# Fitting a minibinder to a mixed surface on transaldolase

How does a small protein cover a surface where greasy side chains lie next to charged ones? Burying the hydrocarbon is favorable, but polar groups that lose their water need new partners. This site on a transaldolase from Actinomycetes poses that problem, with prolines, valines and leucines bordered by aspartates, glutamate and arginines.

The target sequence is: MKLYADSAAVDAVLPLLRDGLVRGVTTNPSILARDGLGAADLPRLYDEFSAAGADEIFLQATGATRAALLADAQRIAAFGHRIVVKVPATQDGFRVAHELLQQDVRVLLTAVYSLAQATFAASLGVDYIAPYFGRLVDSGEDGLSKVANMTQVLSATRTRVLVASVRSPNAAATLALNGVSHITADVPVLLAMMVDPVTEQSAAEFERVAAAALPTA

The starting binder, a helical protein of 67 residues, is: MITLEEFEAMTPSERYKFVVKLMPTNEEFAQIYNEVSKELGDGDDTDAILRAAIRKYVARGNDKIQV

Computed backbone of the complex, before any changes:
Amino acid sequence: MKLYADSAAVDAVLPLLRDGLVRGVTTNPSILARDGLGAADLPRLYDEFSAAGADEIFLQATGATRAALLADAQRIAAFGHRIVVKVPATQDGFRVAHELLQQDVRVLLTAVYSLAQATFAASLGVDYIAPYFGRLVDSGEDGLSKVANMTQVLSATRTRVLVASVRSPNAAATLALNGVSHITADVPVLLAMMVDPVTEQSAAEFERVAAAALPTA
Amino acid sequence: MITLEEFEAMTPSERYKFVVKLMPTNEEFAQIYNEVSKELGDGDDTDAILRAAIRKYVARGNDKIQV
């Protein structure tokens, strides 16, 4: 199991990286915009996350044409060795992903919603696909079964499923129970995964017992 | 230490940063966040979840919120 922070809020993400709680960071244009950031900020974000110890840094390429998308993807790939370039699973996105792989660039195809797209991505040999679990659930589909089926189909391939739009600790745990090995979630979700009231009660009792066993002066 | 009114007057970015500081030191709030995020099912609107969680936290008798 690998956990990633789905956030561009540097002050919130860096402590998680420094404490070794997450393997890396994912962003997208919507996440950047939430913090008043854009494509011009990506080099600085890469440097900050890399310096804090991120193993993998997922940044999304943009462009209205295939040529513009490819040029932006190549620019992002050049930031450093920890990059995984995110590209949407459109027809142009699949073609850009192929060109990037020919250049030994690591690639994630994002916004994957069908098993057919997952199968095609695996055939190209991309490093990751990212289904948006919350969006699958919102559409009235059995999102868990779809993600589990993608994970099963890809299990014999080099392509891994990195699930995005994971809105709660319970969703993260349920995905893991169903064979998902890579999850990205917002910082509040990650922090909440570490908390249980029974654990807090048990930990407090352990401290009381330990303190009572200490010699008094 | 802030009131609910002060929290809700923040921008979405300010509320996010406040909650990120609150959660590691407030187990009750983190548990409430777990409950609210499961119940709301409100897409990718993190700010709506954070605001609902703070309101529930205050409603349980926590009139001041301290990081």

Binder helices 2 and 3 lie over a hydrophobic ridge formed by target P188, L191, A192 and V195, while the following loop reaches target R167. All structures and outcomes here come from computation, with nothing measured in the lab. Each design is built on the best design so far, and its replacements carry forward only if it comes out ahead.

## The hydrophobic ridge and its borders

The first design combines M23D, A30I and T46Y, and it comes out behind the start in the prediction. Binder M23 originally rests on target P188, L191 and A192, A30 meets target V195, and T46 in helix 4 hydrogen bonds to target D186. The variant has no reliable placement, but a charge on the ridge or a bulky ring in place of threonine could each be costly.

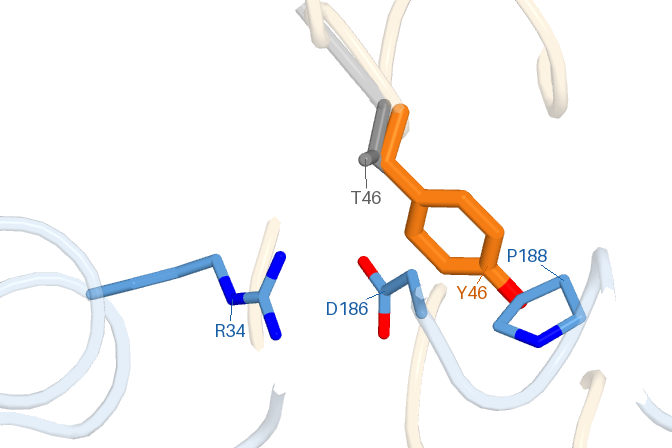
T46Y near target R34, D186 and P188, overlaid on the earlier pose, with the old side chain gray, the new one orange and target residues blue. Dashes in these pictures mark polar contacts in a single prediction; the discussion ignores those that don't recur across predictions.

S13Q with Y16Q also falls behind. In helix 2, S13 only grazes the target, whereas Y16 hydrogen bonds to target S7 and D186 and lies against A9, R34 and P188. Glutamine can form hydrogen bonds but lacks the broad ring, a plausible loss, though the new contacts are uncertain.

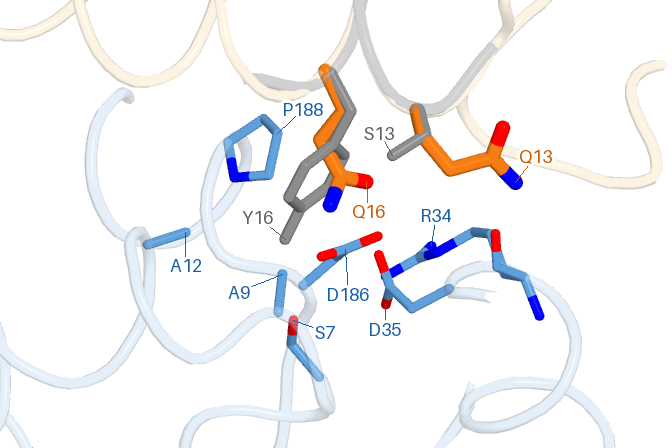
Y16Q and S13Q on the earlier pose, near target S7, R34, D35 and D186.

The prediction puts E27K with Y33L, both in helix 3, behind as well. Binder E27 sits close to the like charge of target E200, so lysine looks attractive there. Binder Y33, however, covers target P188, V189 and A192, which leucine may not span. Without a trustworthy pose, the two effects cannot be separated.

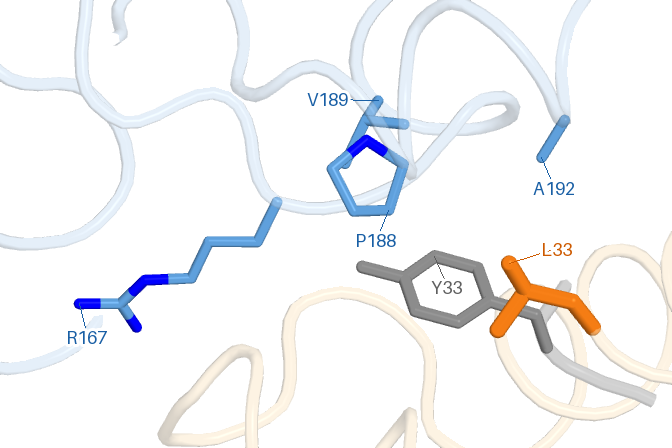
Y33L with target R167, P188, V189 and A192.

A design carrying V20G, M23R, N34E and G43S comes out behind. Before the change, binder V20 touches target A12 and V187, M23 covers the ridge, N34 meets target P169, and the G43 backbone hydrogen bonds to target R167. No clear arrangement emerges afterward. Glycine may loosen helix 2, and arginine again brings charge to a hydrophobic spot.

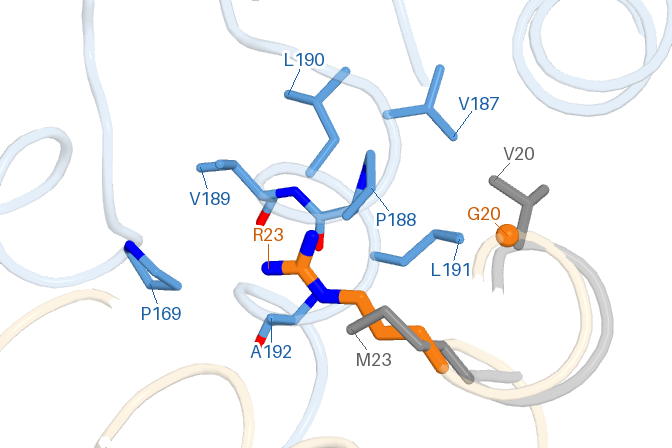
M23R and V20G on the earlier pose, near target V187, P188, L191 and A192.

Together, K38D and D42E come out ahead in the prediction, and both are kept. In helix 3, K38 only brushes target S168 and N170, while the shorter D38 settles against N170 and hydrogen bonds to it. In the loop, D42 has no lasting contact, and E42 approaches the like charge of target D138. The new hydrogen bond is the easier explanation, but the gain belongs to the pair.

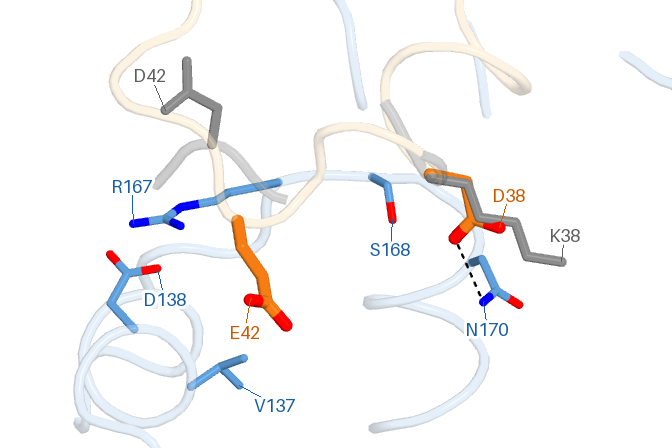
D42E and K38D near target D138, R167, S168 and N170, with the old binder overlaid on the new pose.

With Y16H, P24G, Q31Y and G41Q, the design lands far behind the best design so far. Besides shrinking the ring at binder position 16, it alters P24 against target L191, Q31 against target P197, and G41, whose backbone hydrogen bonds to target R167. The variant cannot be placed reliably, and any of these changes could contribute.

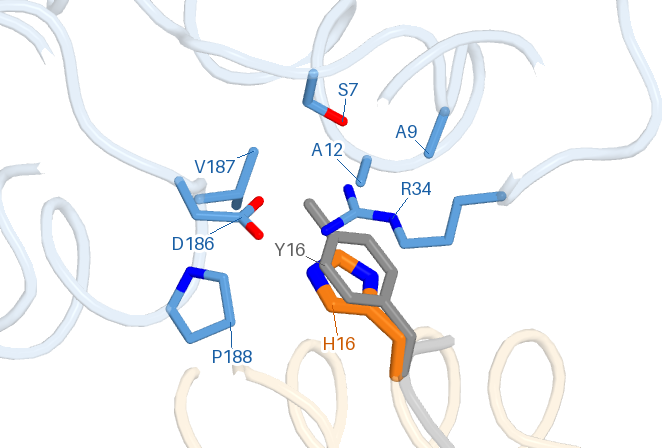
Y16H on the earlier pose, among target S7, A9, R34, D186 and P188.

M23W plus Y33M likewise comes out far behind. Both original binder residues lie on the ridge, sharing target P188. The new side chains are still hydrophobic, which suggests that shape matters too: tryptophan may be too wide, and methionine lacks a flat face. The predicted pose is too uncertain to confirm either idea.

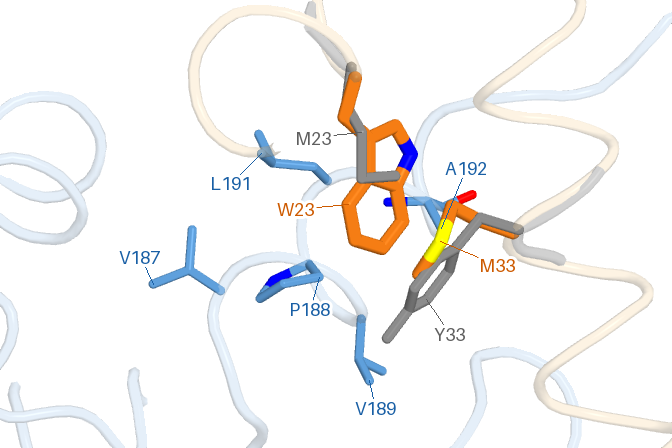
M23W and Y33M on the earlier pose, beside target P188, V189, L191 and A192.

## The acidic edges

S13K and A30T move the design ahead in the prediction and carry forward. Where serine scarcely reaches target D35, the longer K13 hydrogen bonds to its backbone. Binder T30 keeps alanine's contact with target V195 and adds A192, as though filling a small gap. Elsewhere, binder D38 gains a hydrogen bond to target S168, and P24 eases off target L191.

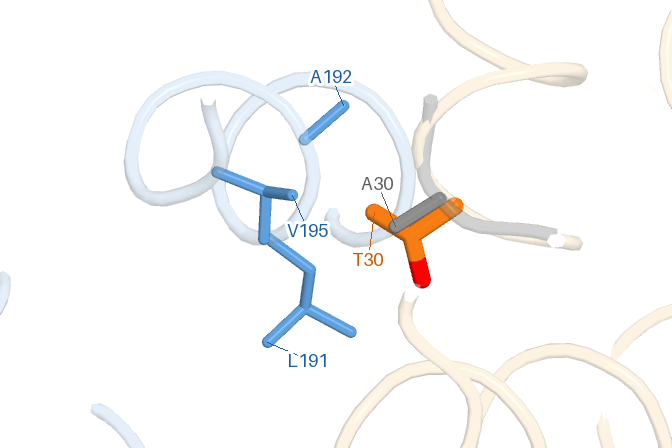
A30T against target L191, A192 and V195.

Next come K17D and E27A, which finish ahead and give a new best design so far. Binder A27 still touches target E200 but no longer confronts it with a negative charge, probably relieving repulsion. Binder position 17 goes from skimming target D11 to having no steady partner. Meanwhile, K13 forms a salt bridge with target D35, and binder L50 draws back from target P188.

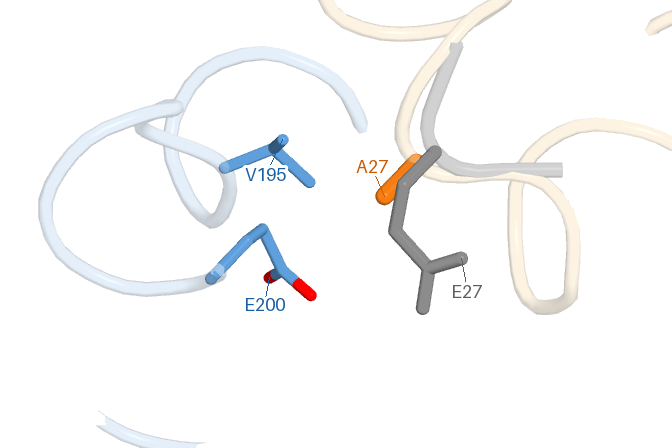
E27A beside target V195 and E200.

## Around target D186 and R167

The combination of Y16F, V20R, D44E and L50Q comes out far behind. Phenylalanine lacks the hydroxyl that binder Y16 offers target S7 and D186, and arginine puts a long, charged chain where V20 meets target A12 and V187. Binder D44, which pairs with target R135 and R167, grows longer, while L50 in helix 4 turns polar. With no dependable structure, the cause stays open.

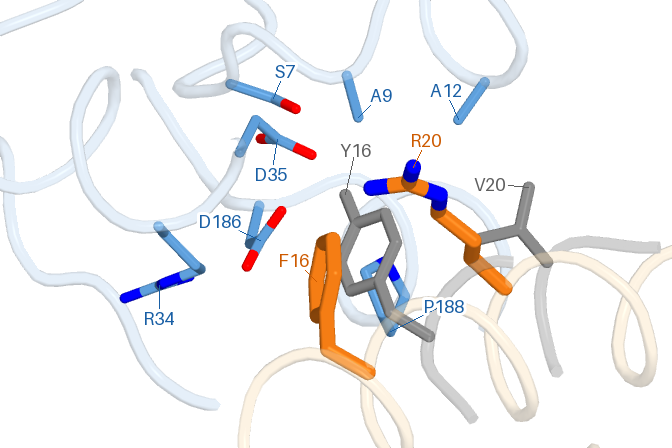
Y16F and V20R with target S7, A12, R34, D186 and P188.

Q31A with D44A comes out about level in the prediction, so neither is adopted here. Binder A31 touches target P197, as glutamine does. A44 gives up salt bridges to target R135 and R167 and a hydrogen bond to S165, while binder E42 gains contact with target F133. Those salt bridges may be worth little once the cost of shedding water is paid, or other changes may offset their loss.

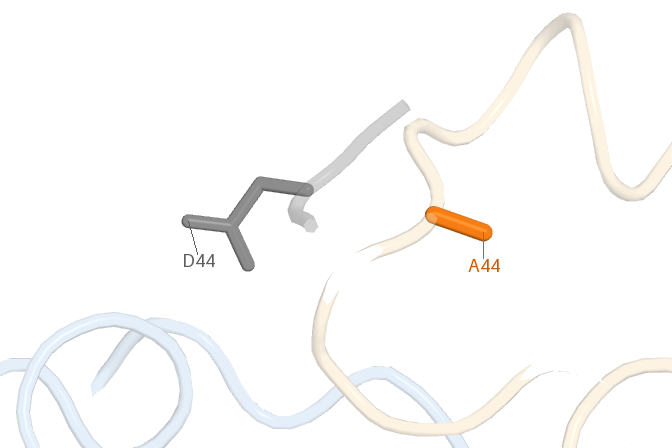
D44A, with the old binder overlaid on the new pose and no target residue near enough to draw.

Pairing Y16M with T30Y leaves the design far behind. Methionine offers neither the ring nor the hydroxyl of binder Y16, and tyrosine may overfill the place T30 occupies against target A192 and V195. The new contacts are unresolved, but every design that replaces Y16 has trailed, always in company with other replacements.

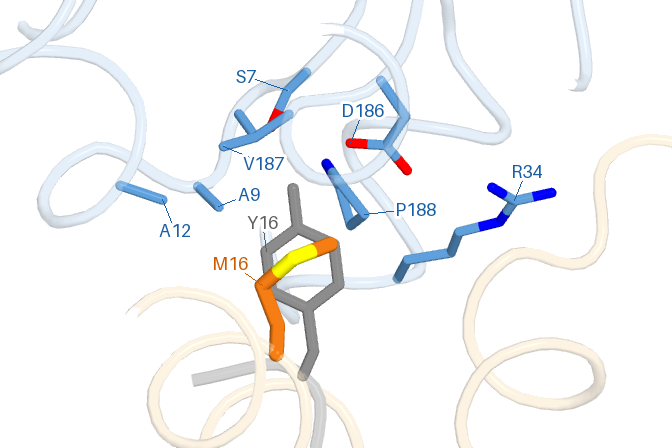
Y16M among target S7, A9, R34, D186 and P188.

## The flanks of the ridge

P24F, N34G and D63T come out ahead, and all three stay. In helix 2, proline hardly reaches target L191, whereas F24 lies against target P15, L16 and L191. Burying this hydrophobic patch under a ring is a likely contributor, though it is not tested alone. Binder G34 largely lets go of target P169, and position 63 has no steady contact either way. Binder T46 also gains a hydrogen bond to target R34.

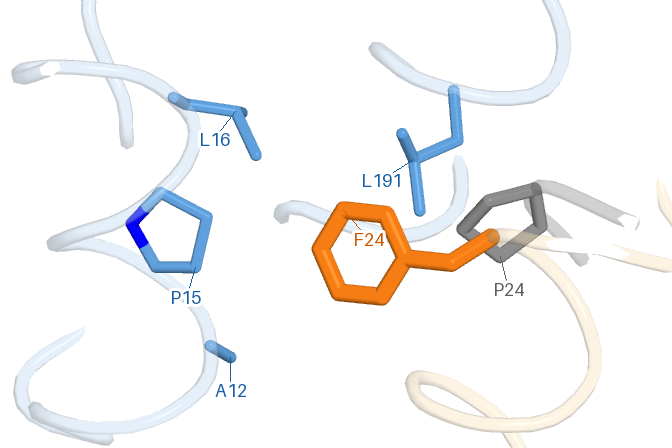
P24F with target A12, P15, L16 and L191.

The prediction places A27L with S37N far behind. Binder L27 adds target V195 to the existing contact with E200, and N37 stays against target S168 while gaining a hydrogen bond to the backbone of R167. These contacts do not explain the drop. Perhaps the larger side chains keep helix 3 from seating comfortably.

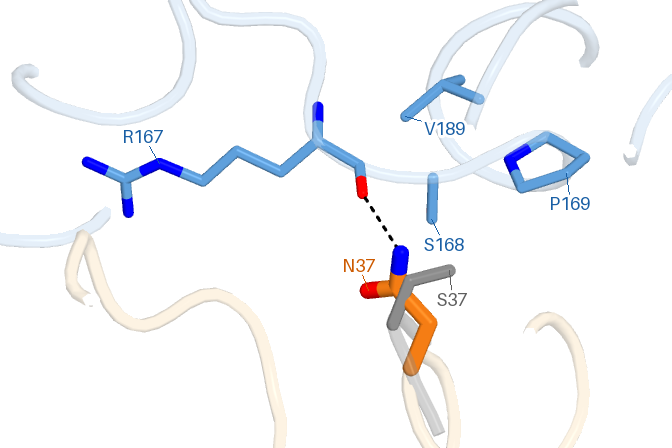
S37N near target R167, S168, P169 and V189.

A design with K13E, A27L, Y33F and T46N comes out behind. Binder E13 trades the salt bridge with target D35 for a meeting of like charges, and N46 loses threonine's hydrogen bonds to target R34 and D186. Both are plausible costs. Binder F33 keeps target P188 and adds V189, while L27 makes only glancing contact with target V195 and E200.

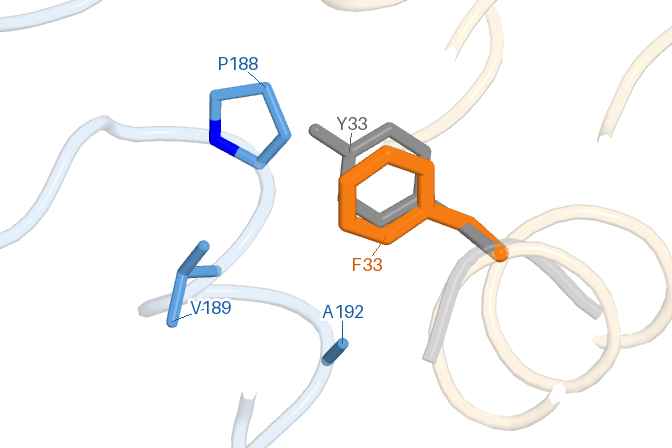
Y33F against target P188, V189 and A192.

## The binder loop and its neighbors

Four replacements with alanine, V19A, Q31A, S37A and D44A, come out ahead in the prediction and are retained. Binder position 19 has no steady target contact, A31 and A37 still meet target P197 and S168 respectively, and A44 again surrenders its salt bridges. Around them, binder T30 reaches target L191, D38 bonds to the backbone of target N170, and E42 meets target F133, although Y16 loses its bond to target S7. Since Q31A and D44A come out level in an earlier setting, V19A or S37A may make the difference, possibly through a small shift in seating.

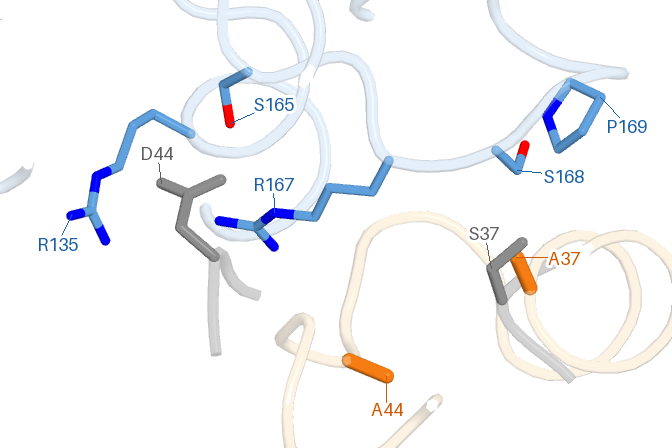
S37A and D44A near target R135, S165, R167 and S168.

M23H with E42H comes out far behind. Binder H23 touches target P188 and L191 as methionine does, but brings a polar ring to a greasy surface. H42 remains against target F133 and V137 and keeps its own backbone bond to R167, yet loses glutamate's hydrogen bonds to the backbone of target R167 and S168. Either change could account for the drop.

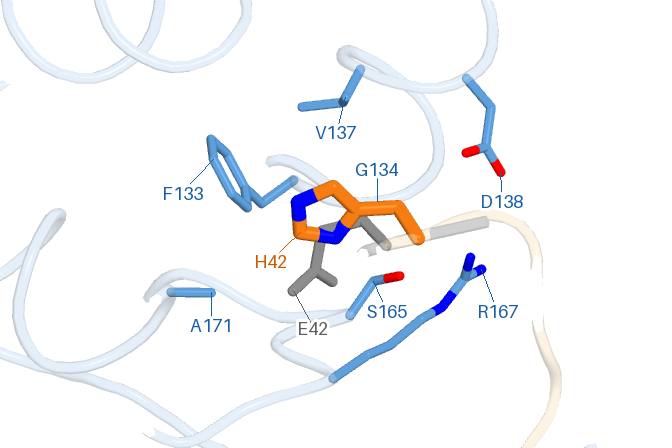
E42H with target F133, G134, V137, D138 and R167.

## What this surface asks of a binder

The best design overall is the one that adds the four alanines, and it comes out far ahead of the start in the prediction, with a confidently modelled interface. It carries S13K, K17D, V19A, P24F, E27A, A30T, Q31A, N34G, S37A, K38D, D42E, D44A and D63T.

Its sequence is: MITLEEFEAMTPKERYDFAVKLMFTNAEFTAIYGEVADELGEGADTDAILRAAIRKYVARGNTKIQV

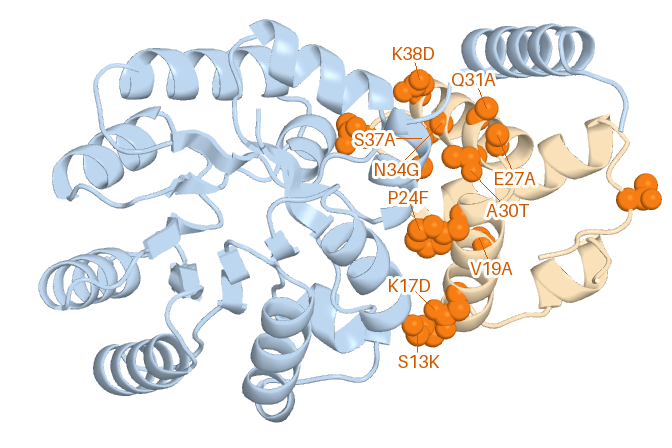
The final complex, with the target pale blue, the binder pale orange and side chains that differ from the start as orange spheres.

Because every design changes several positions, preferences at any one are inferences. At the center, the predictions favor tyrosine at binder position 16, with its ring on target P188 and a hydrogen bond to D186. They favor well-fitted hydrophobic cover around it, from binder V20, M23 and Y33, with F24 extending to target P15 and L16. Along helix 3, small side chains fare best: alanine at 27, 31 and 37, and threonine at 30.

At the edges, the predictions favor specific polar partners: binder K13 for target D35, T46 for target D186, D38 for target S168 and N170, and E42 for the backbone of target R167 and S168. The salt bridges of binder D44 appear dispensable. The predictions argue against charged or polar replacements for M23, acids facing target D35 or E200, and bulky groups at the small positions of helix 3, even where they add contacts.